The starting design was an antibody Fv modelled against a cadherin domain of human Cadherin-19.

Target sequence: GWVWNQFFVPEEMNTTSHHIGQLRSDLDNGNNSFQYKLLGAGAGSTFIIDERTGDIYAIQKLDREERSLYILRAQVIDIATGRAVEPESEFVIKVSDINDNEPKF

Starting design: VH: EVQLVESGGDLVKPGGSLKLSCAASGFTSDSPFSSWVRQTPDKRLEWVATIITILNRKYYPDSVKGRFTISRDNAKNTLYLQMSSLKSEDSAMYYCARLQQGKGNQLHYWGQGTLVTVSA VL: DIVMTQSPSSLTVTAGEKVTMSCTSSQSFLGDSPADNEITWYQQKPGQPPKVLIYWASRRASGVPDRFTGSGSGTDFTLTISSVQAEDLAVYYCQNLENSRYTFGGGTKLELK

This is the structural model for those sequences.
Amino acid sequence: GWVWNQFFVPEEMNTTSHHIGQLRSDLDNGNNSFQYKLLGAGAGSTFIIDERTGDIYAIQKLDREERSLYILRAQVIDIATGRAVEPESEFVIKVSDINDNEPKF
Amino acid sequence: EVQLVESGGDLVKPGGSLKLSCAASGFTSDSPFSSWVRQTPDKRLEWVATIITILNRKYYPDSVKGRFTISRDNAKNTLYLQMSSLKSEDSAMYYCARLQQGKGNQLHYWGQGTLVTVSA
Amino acid sequence: DIVMTQSPSSLTVTAGEKVTMSCTSSQSFLGDSPADNEITWYQQKPGQPPKVLIYWASRRASGVPDRFTGSGSGTDFTLTISSVQAEDLAVYYCQNLENSRYTFGGGTKLELK
Repeated sequence: GWVWNQFFVPEEMNTTSHHIGQLRSDLDNGNNSFQYKLLGAGAGSTFIIDERTGDIYAIQKLDREERSLYILRAQVIDIATGRAVEPESEFVIKVSDINDNEPKF
Repeated sequence: EVQLVESGGDLVKPGGSLKLSCAASGFTSDSPFSSWVRQTPDKRLEWVATIITILNRKYYPDSVKGRFTISRDNAKNTLYLQMSSLKSEDSAMYYCARLQQGKGNQLHYWGQGTLVTVSA
Repeated sequence: DIVMTQSPSSLTVTAGEKVTMSCTSSQSFLGDSPADNEITWYQQKPGQPPKVLIYWASRRASGVPDRFTGSGSGTDFTLTISSVQAEDLAVYYCQNLENSRYTFGGGTKLELK
């Protein structure tokens, strides 16, 4: 099954990219047999996923006043078969205030 | 003042090759996301390539995959499109474009284009 | 792959009329509200590159007059011009990004009588 479903990212980052976390299937043994994809608002333009590892990066400067919440969908595909390894799953990226951006579990 | 300037468009025969360039100036930060979009004579817009500098990811539609290669020289702030096995349907005005930071998927910055004509 | 279908392909109207054009996506991975949808509308005048009018389905880009309104969600989106002006003569395109692929609609050409 999927391991993560909610991430926090601070607004006003001054870097070209920011690692926000990892989203992957517990069936992934690290042999590069899976391909991860992001769908939904922000996918491919604001957030990108490493298709092999499931690491997620913010690639735009975020502004909580402009948009504070992103609801995205994740897919993981077996490269050899082209079939889904997990059901498509929703997850949330919340844009945090600079003073309140620490992860909470 | 921010500016994108395309160059390298030309008249070529079918099966030929071209390399397009897009010089960027006036931007205050690296663009992590750069695209080529073409406009065919019938005025349709077609996306042809995107490069995302993190992870060096490159994306293409099936119509050009295997024939076109997008690349970027970050030191020169220049985007390239290497085109090969050109066909008459590749005739178009080729634009480079960049998204506006923080405003979703919009391609806000565009050059004026460079014309590619593929004809016998 | 996602197909973006625009209708009508052209419109001829009188200045001051209200104009509505549509953009339909063949598939939706977007949320139910306009703010969650990453549909972009462009205006292109002759001899110029496209210019962003609307992003996130309903937000006006800087400097865009308030007579331009974007709406819709899911698969169906509209661009409305409440009172067409002479300077609005252009081709209008919708655009989506899904699976790292940009897809443009075929365009709606707006002409004045």

All structures and changes in binding described here were computed, and none was measured. Numbering runs sequentially along each chain, without an antibody scheme.

In CDR-H2, heavy Ile52, Ile54 and Leu55 covered target Ser17, Ile48, Tyr57 and Ile59. CDR-H3 hydrogen-bonded to target Gln60 and the Lys61 backbone. Heavy Lys103 and light Arg59 formed salt bridges with target Glu66, while light Asp36 paired with target Arg67. This design was the first reference, the running best against which each variant was compared.

The first swap was heavy N105R, at a CDR-H3 asparagine that grazed target Ser45. It was predicted to destabilize the complex severely. No reliable pose emerged, so any reason is tentative, but arginine may have been too long for the space.

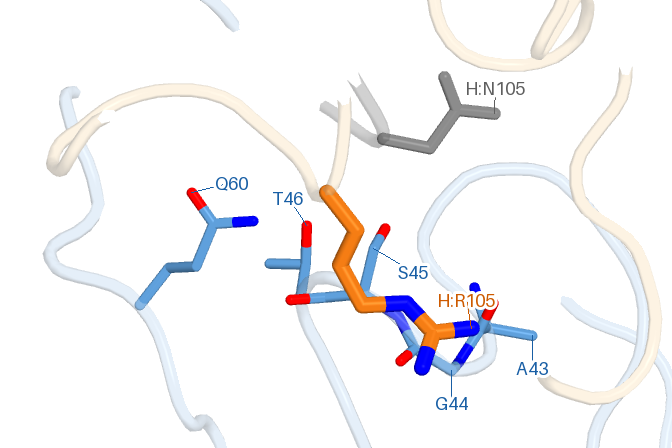
Heavy N105R is overlaid on the reference pose near target Ser45 and Gln60, with the old side chain gray, the new one orange and target residues blue. Only one of the repeated predictions is pictured each time, with dashes for its possible hydrogen bonds; the text follows the consensus of the predictions, so the two can differ.

Light N99I replaced a CDR-L3 asparagine in faint contact with target Lys37 and Leu39. The predicted effect was strongly negative. The binder could not be placed confidently; perhaps a branched, nonpolar side chain was a poor partner for the nearby target backbone.

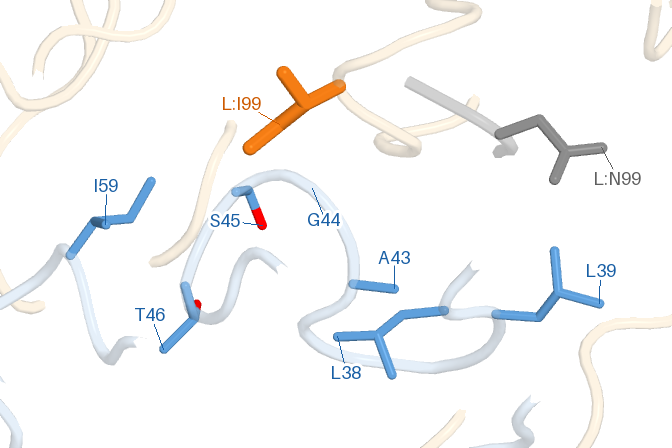
Light N99I is overlaid on the reference pose near target Leu38 and Leu39.

Heavy D30M/light E38K changed an aspartate that brushed target Thr16 and a glutamate hydrogen-bonded to the target Gly42 backbone. The pair was expected to hurt binding badly, and gave no trustworthy pose. Lysine cannot accept a hydrogen bond as glutamate does, although either swap could have been responsible.

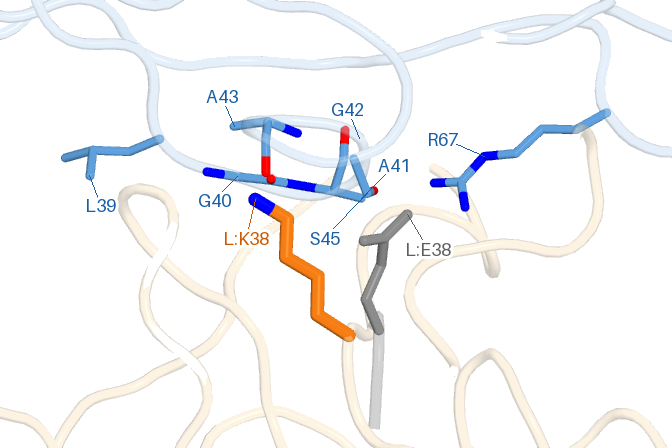
Light E38K is overlaid on the reference pose near target Gly42 and Arg67.

In heavy G104L/N105F, the glycine had bonded through its backbone to target Gln60, and the asparagine had skimmed target Ser45. This variant was predicted to be very harmful. Its placement was uncertain, possibly because two larger side chains crowded a loop lying close to the target.

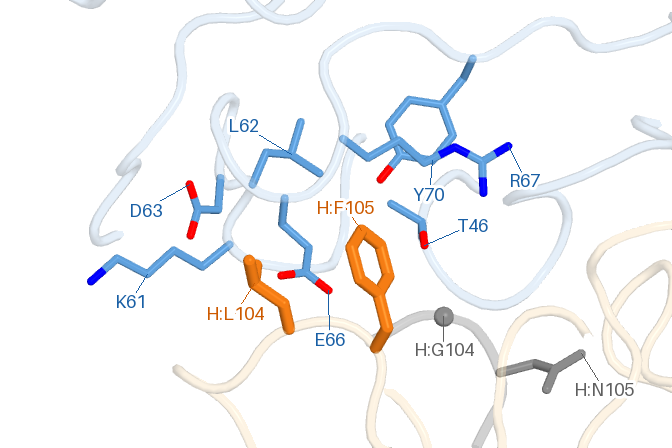
Heavy G104L/N105F is overlaid on the reference pose near target Thr46, Lys61 and Glu66.

Heavy L99N/light E38D altered a leucine resting against target Gln60 and the glutamate bonded to target Gly42. Together they were predicted to destabilize the complex. The asparagine hardly reached Gln60 and the aspartate made no stable contact, although heavy Phe33 now met target Ile59. Aspartate keeps the charge but is one carbon shorter, probably too short here.

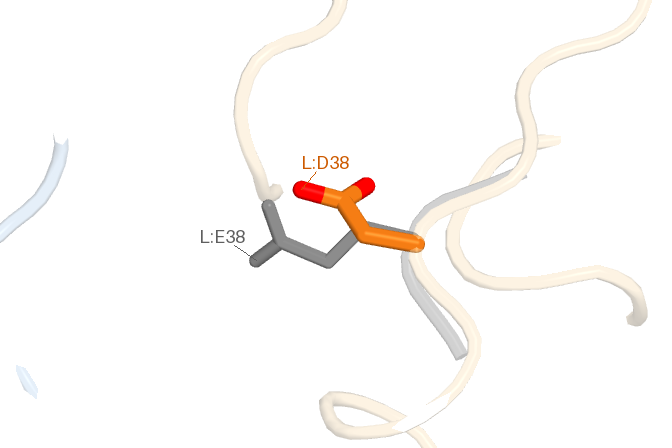
Light E38D is shown with the old binder overlaid on the new pose and no target residue close enough to draw.

Light N99Q returned to the asparagine beside target Lys37 and Leu39. This swap was predicted to stabilize the complex, and the variant became the reference. Glutamine hydrogen-bonded to the target Leu38 backbone, suggesting that the amide had needed more reach. Light Ser100 gained a bond to the target Gly44 backbone, and heavy Pro32 met target Ile59. Heavy Arg57 traded its salt bridge with target Asp50 for a bond to the Ile49 backbone.

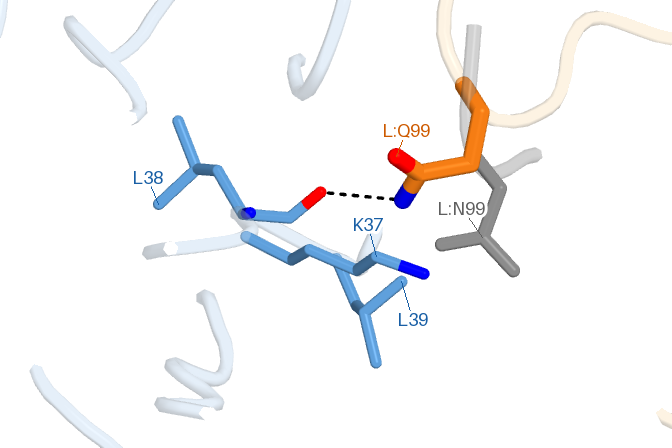
Light N99Q is shown with target Lys37, Leu38 and Leu39.

Heavy L55F put a ring where leucine lay against target Ile48, Asp50 and Tyr57. It was predicted to be harmless but no improvement, so the reference stayed. Phenylalanine kept the Asp50 and Tyr57 contacts and lost Ile48, so its extra surface apparently bought nothing.

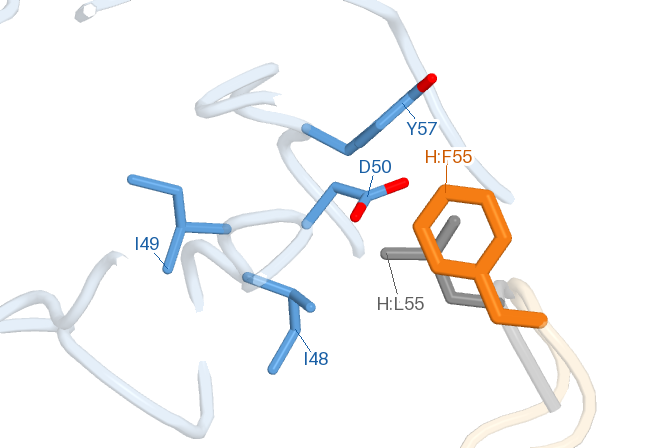
Heavy L55F is shown with target Ile48, Asp50 and Tyr57.

Heavy N105K/light Q99L replaced the asparagine near target Ser45 and the glutamine bonded to target Leu38. A large negative effect was predicted, with no dependable pose. Leucine's side chain cannot hydrogen-bond, and lysine again enlarged heavy position 105; either might account for the result.

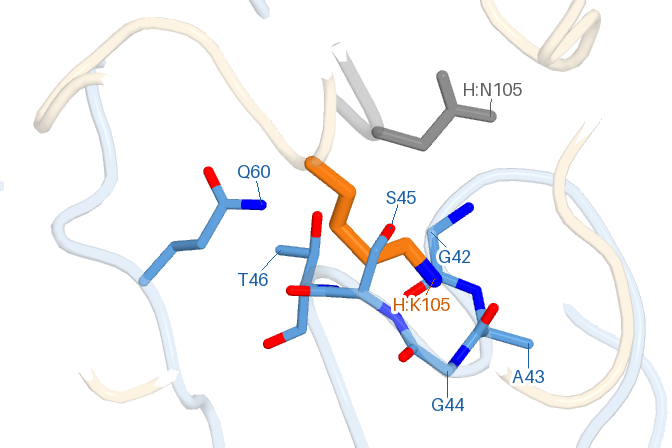
Heavy N105K is overlaid on the reference pose near target Ser45 and Gln60.

Light E38L changed only the glutamate that touched target Ala41 and bonded to the Gly42 backbone. It was expected to hurt. Leucine preserved the Ala41 contact but not the bond, while heavy Asn105 gained one to target Ser45. This suggested that the carboxylate contributed something that packing could not replace.

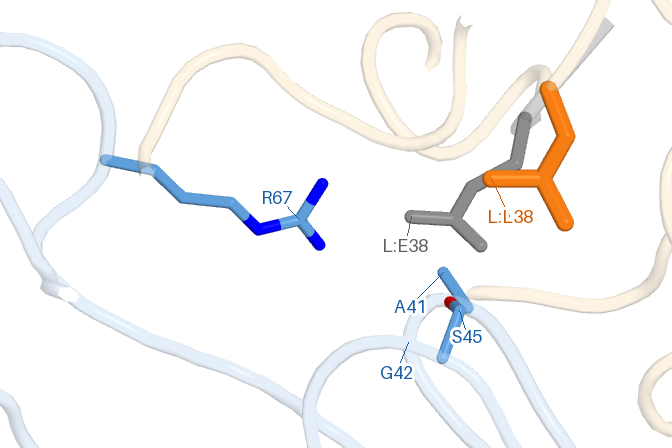
Light E38L is shown with target Ala41 and Gly42.

Heavy S31H/Q100G involved a serine without a lasting target contact and a glutamine that just reached target Gln60. The predicted effect was positive, and both swaps entered the reference. The contacts did not explain why: neither new residue gained any, and packing was lost between heavy Phe33, Ile52 and Gln101 and target Ser45, Ile59 and Gln60, respectively. Glycine may have eased the shape of CDR-H3, but neither swap was tested alone.

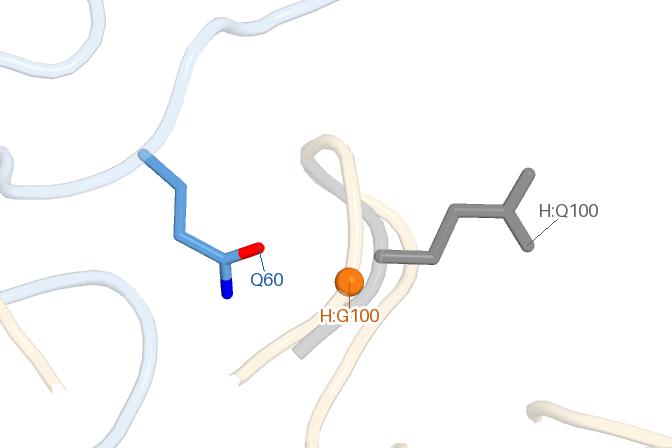
Heavy Q100G is shown with target Gln60.

Heavy D30Y/I54G exchanged the aspartate near target Thr16 and an isoleucine nestled against target Ser17, Ile48 and Tyr57. The combination was predicted to destabilize the complex greatly. Tyrosine leaned on Thr16, but glycine only brushed Thr16 and Ser17. Neighbouring contacts rearranged, and heavy Arg57 lost its bond to target Ile49. Removing isoleucine's hydrophobic bulk was a plausible cause, though it was not isolated.

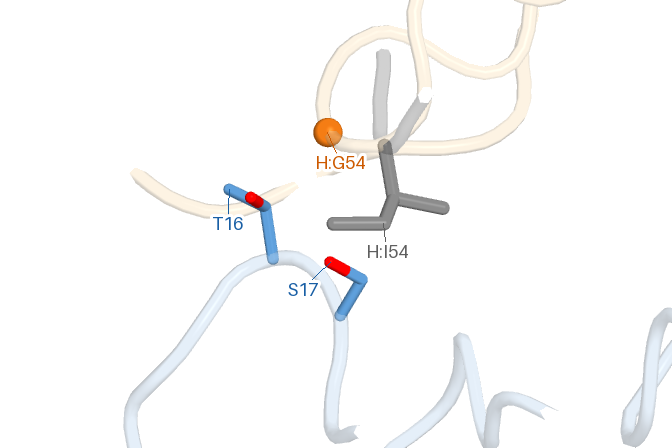
Heavy I54G is shown near target Thr16 and Ser17, with the old binder overlaid on the new pose.

In heavy R57Q/G102Y, the arginine had bonded to the target Ile49 backbone and touched Glu51, while the glycine's backbone had bonded to target Gln60. These swaps were predicted to be helpful and were carried forward. Glutamine bonded to the backbones of both Ile49 and Glu51. Tyrosine kept the Gln60 bond and lay against target Lys61. Heavy Tyr59 also engaged target Glu51, and heavy Leu55 gained contact with target Ile48. Either swap may have helped, since each added a contact while preserving the old ones.

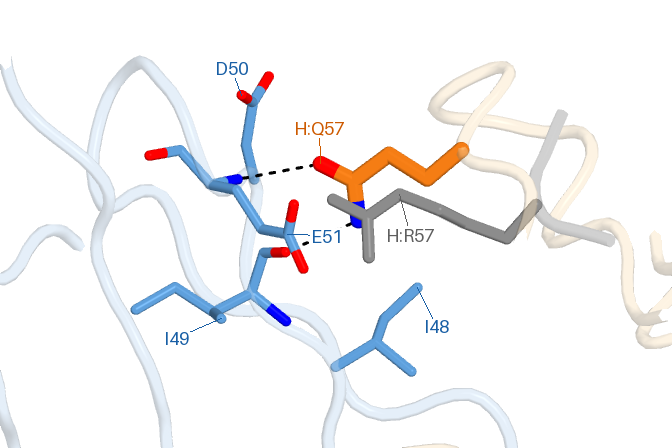
Heavy R57Q is shown with target Ile49, Asp50 and Glu51.

Heavy L55Y/Y102F changed the leucine on target Ile48, Asp50 and Tyr57, along with the new tyrosine at target Gln60 and Lys61. The predicted effect was sharply negative. Heavy Tyr55 bonded to the target Ile49 backbone, but heavy Gln57 lost its bond there, and heavy Ile54 moved its contact from target Ile48 to Ser17. Heavy Phe102 still touched Lys61 but lacked the backbone bond to Gln60. Competition for Ile49, a disturbed CDR-H3, or both could have been at work.

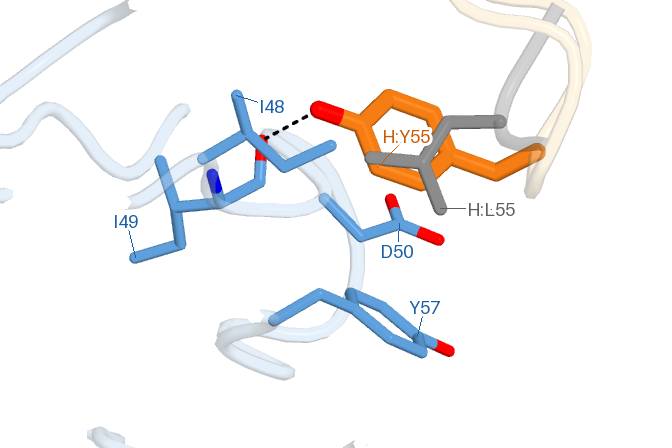
Heavy L55Y is shown with target Ile48, Ile49, Asp50 and Tyr57.

Heavy T28W/light D36S replaced a threonine that grazed target Thr16 and the aspartate paired with target Arg67. Predicted binding was essentially unchanged, and the reference was retained. Tryptophan settled against Thr16 and light Leu97 against target Gly44, while serine gave up the salt bridge. Gains and losses may have cancelled, or neither mattered much.

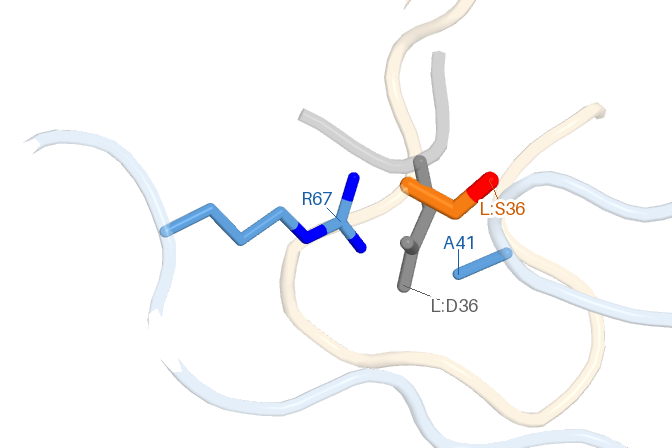
Light D36S is shown with target Ala41 and Arg67.

Heavy F33R introduced a charge where phenylalanine rested on target Ile59. It was expected to hurt considerably. Arginine bonded instead to the backbones of target Gly44 and Ser45, and the binder shifted. Heavy Lys103 gained a salt bridge with target Glu12, but heavy Gln57 and Tyr59 lost their bonds to target Glu51. The new polar contacts apparently could not repay the lost packing and displaced bonds.

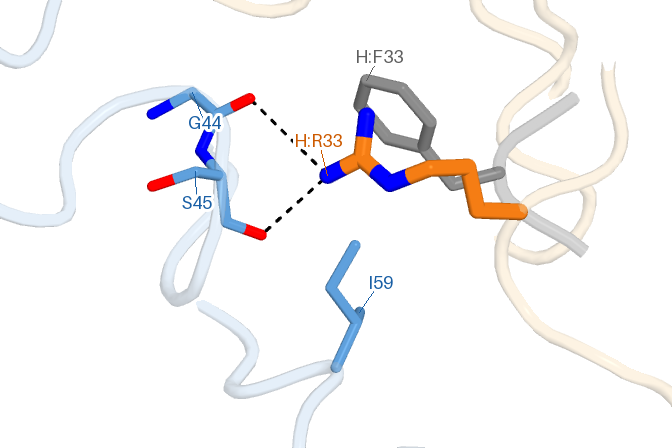
Heavy F33R is shown with target Gly44, Ser45 and Ile59.

The best design overall carried heavy S31H/R57Q/Q100G/G102Y and light N99Q. It had a confidently modelled interface and was predicted to bind far better than the start.

Final design: VH: EVQLVESGGDLVKPGGSLKLSCAASGFTSDHPFSSWVRQTPDKRLEWVATIITILNQKYYPDSVKGRFTISRDNAKNTLYLQMSSLKSEDSAMYYCARLGQYKGNQLHYWGQGTLVTVSA VL: DIVMTQSPSSLTVTAGEKVTMSCTSSQSFLGDSPADNEITWYQQKPGQPPKVLIYWASRRASGVPDRFTGSGSGTDFTLTISSVQAEDLAVYYCQNLEQSRYTFGGGTKLELK

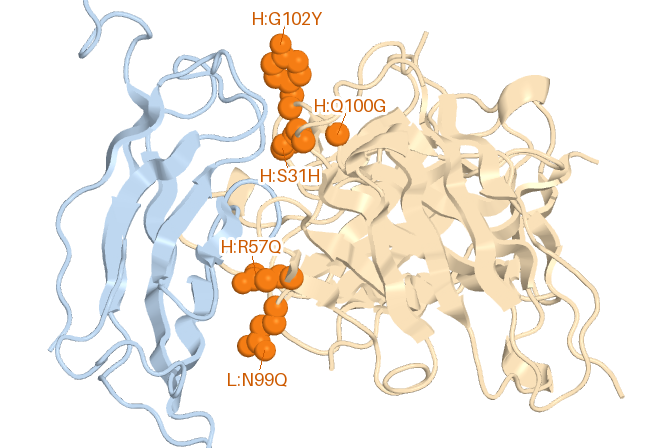
The final complex is shown with the target pale blue, the binder pale orange and side chains that differ from the start as orange spheres.

Against this target, the predictions favored hydrophobic side chains at heavy 33, 52, 54 and 55, covering target Ile48, Tyr57 and Ile59, with leucine or phenylalanine serving at 55. They favored a CDR-H3 whose backbone bonded to target Gln60 through heavy Gly100, Tyr102 and Gly104, and retained positive charges at heavy 103 and light 59 facing target Glu66. Polar side chains with enough reach suited the target's backbone: glutamate at light 38, and glutamine at light 99, although the latter only packed against target Leu39 in the final model. Heavy Gln57 with Tyr102, and heavy His31 with Gly100, were supported as pairs.

The predictions argued against arginine at heavy 33, larger residues at heavy 105, aliphatic residues at light 99, and shortening or removing the acid at light 38. Less certainly, because these swaps had partners, they also disfavored glycine at heavy 54, bulk at heavy 104 and the heavy L55Y/Y102F combination.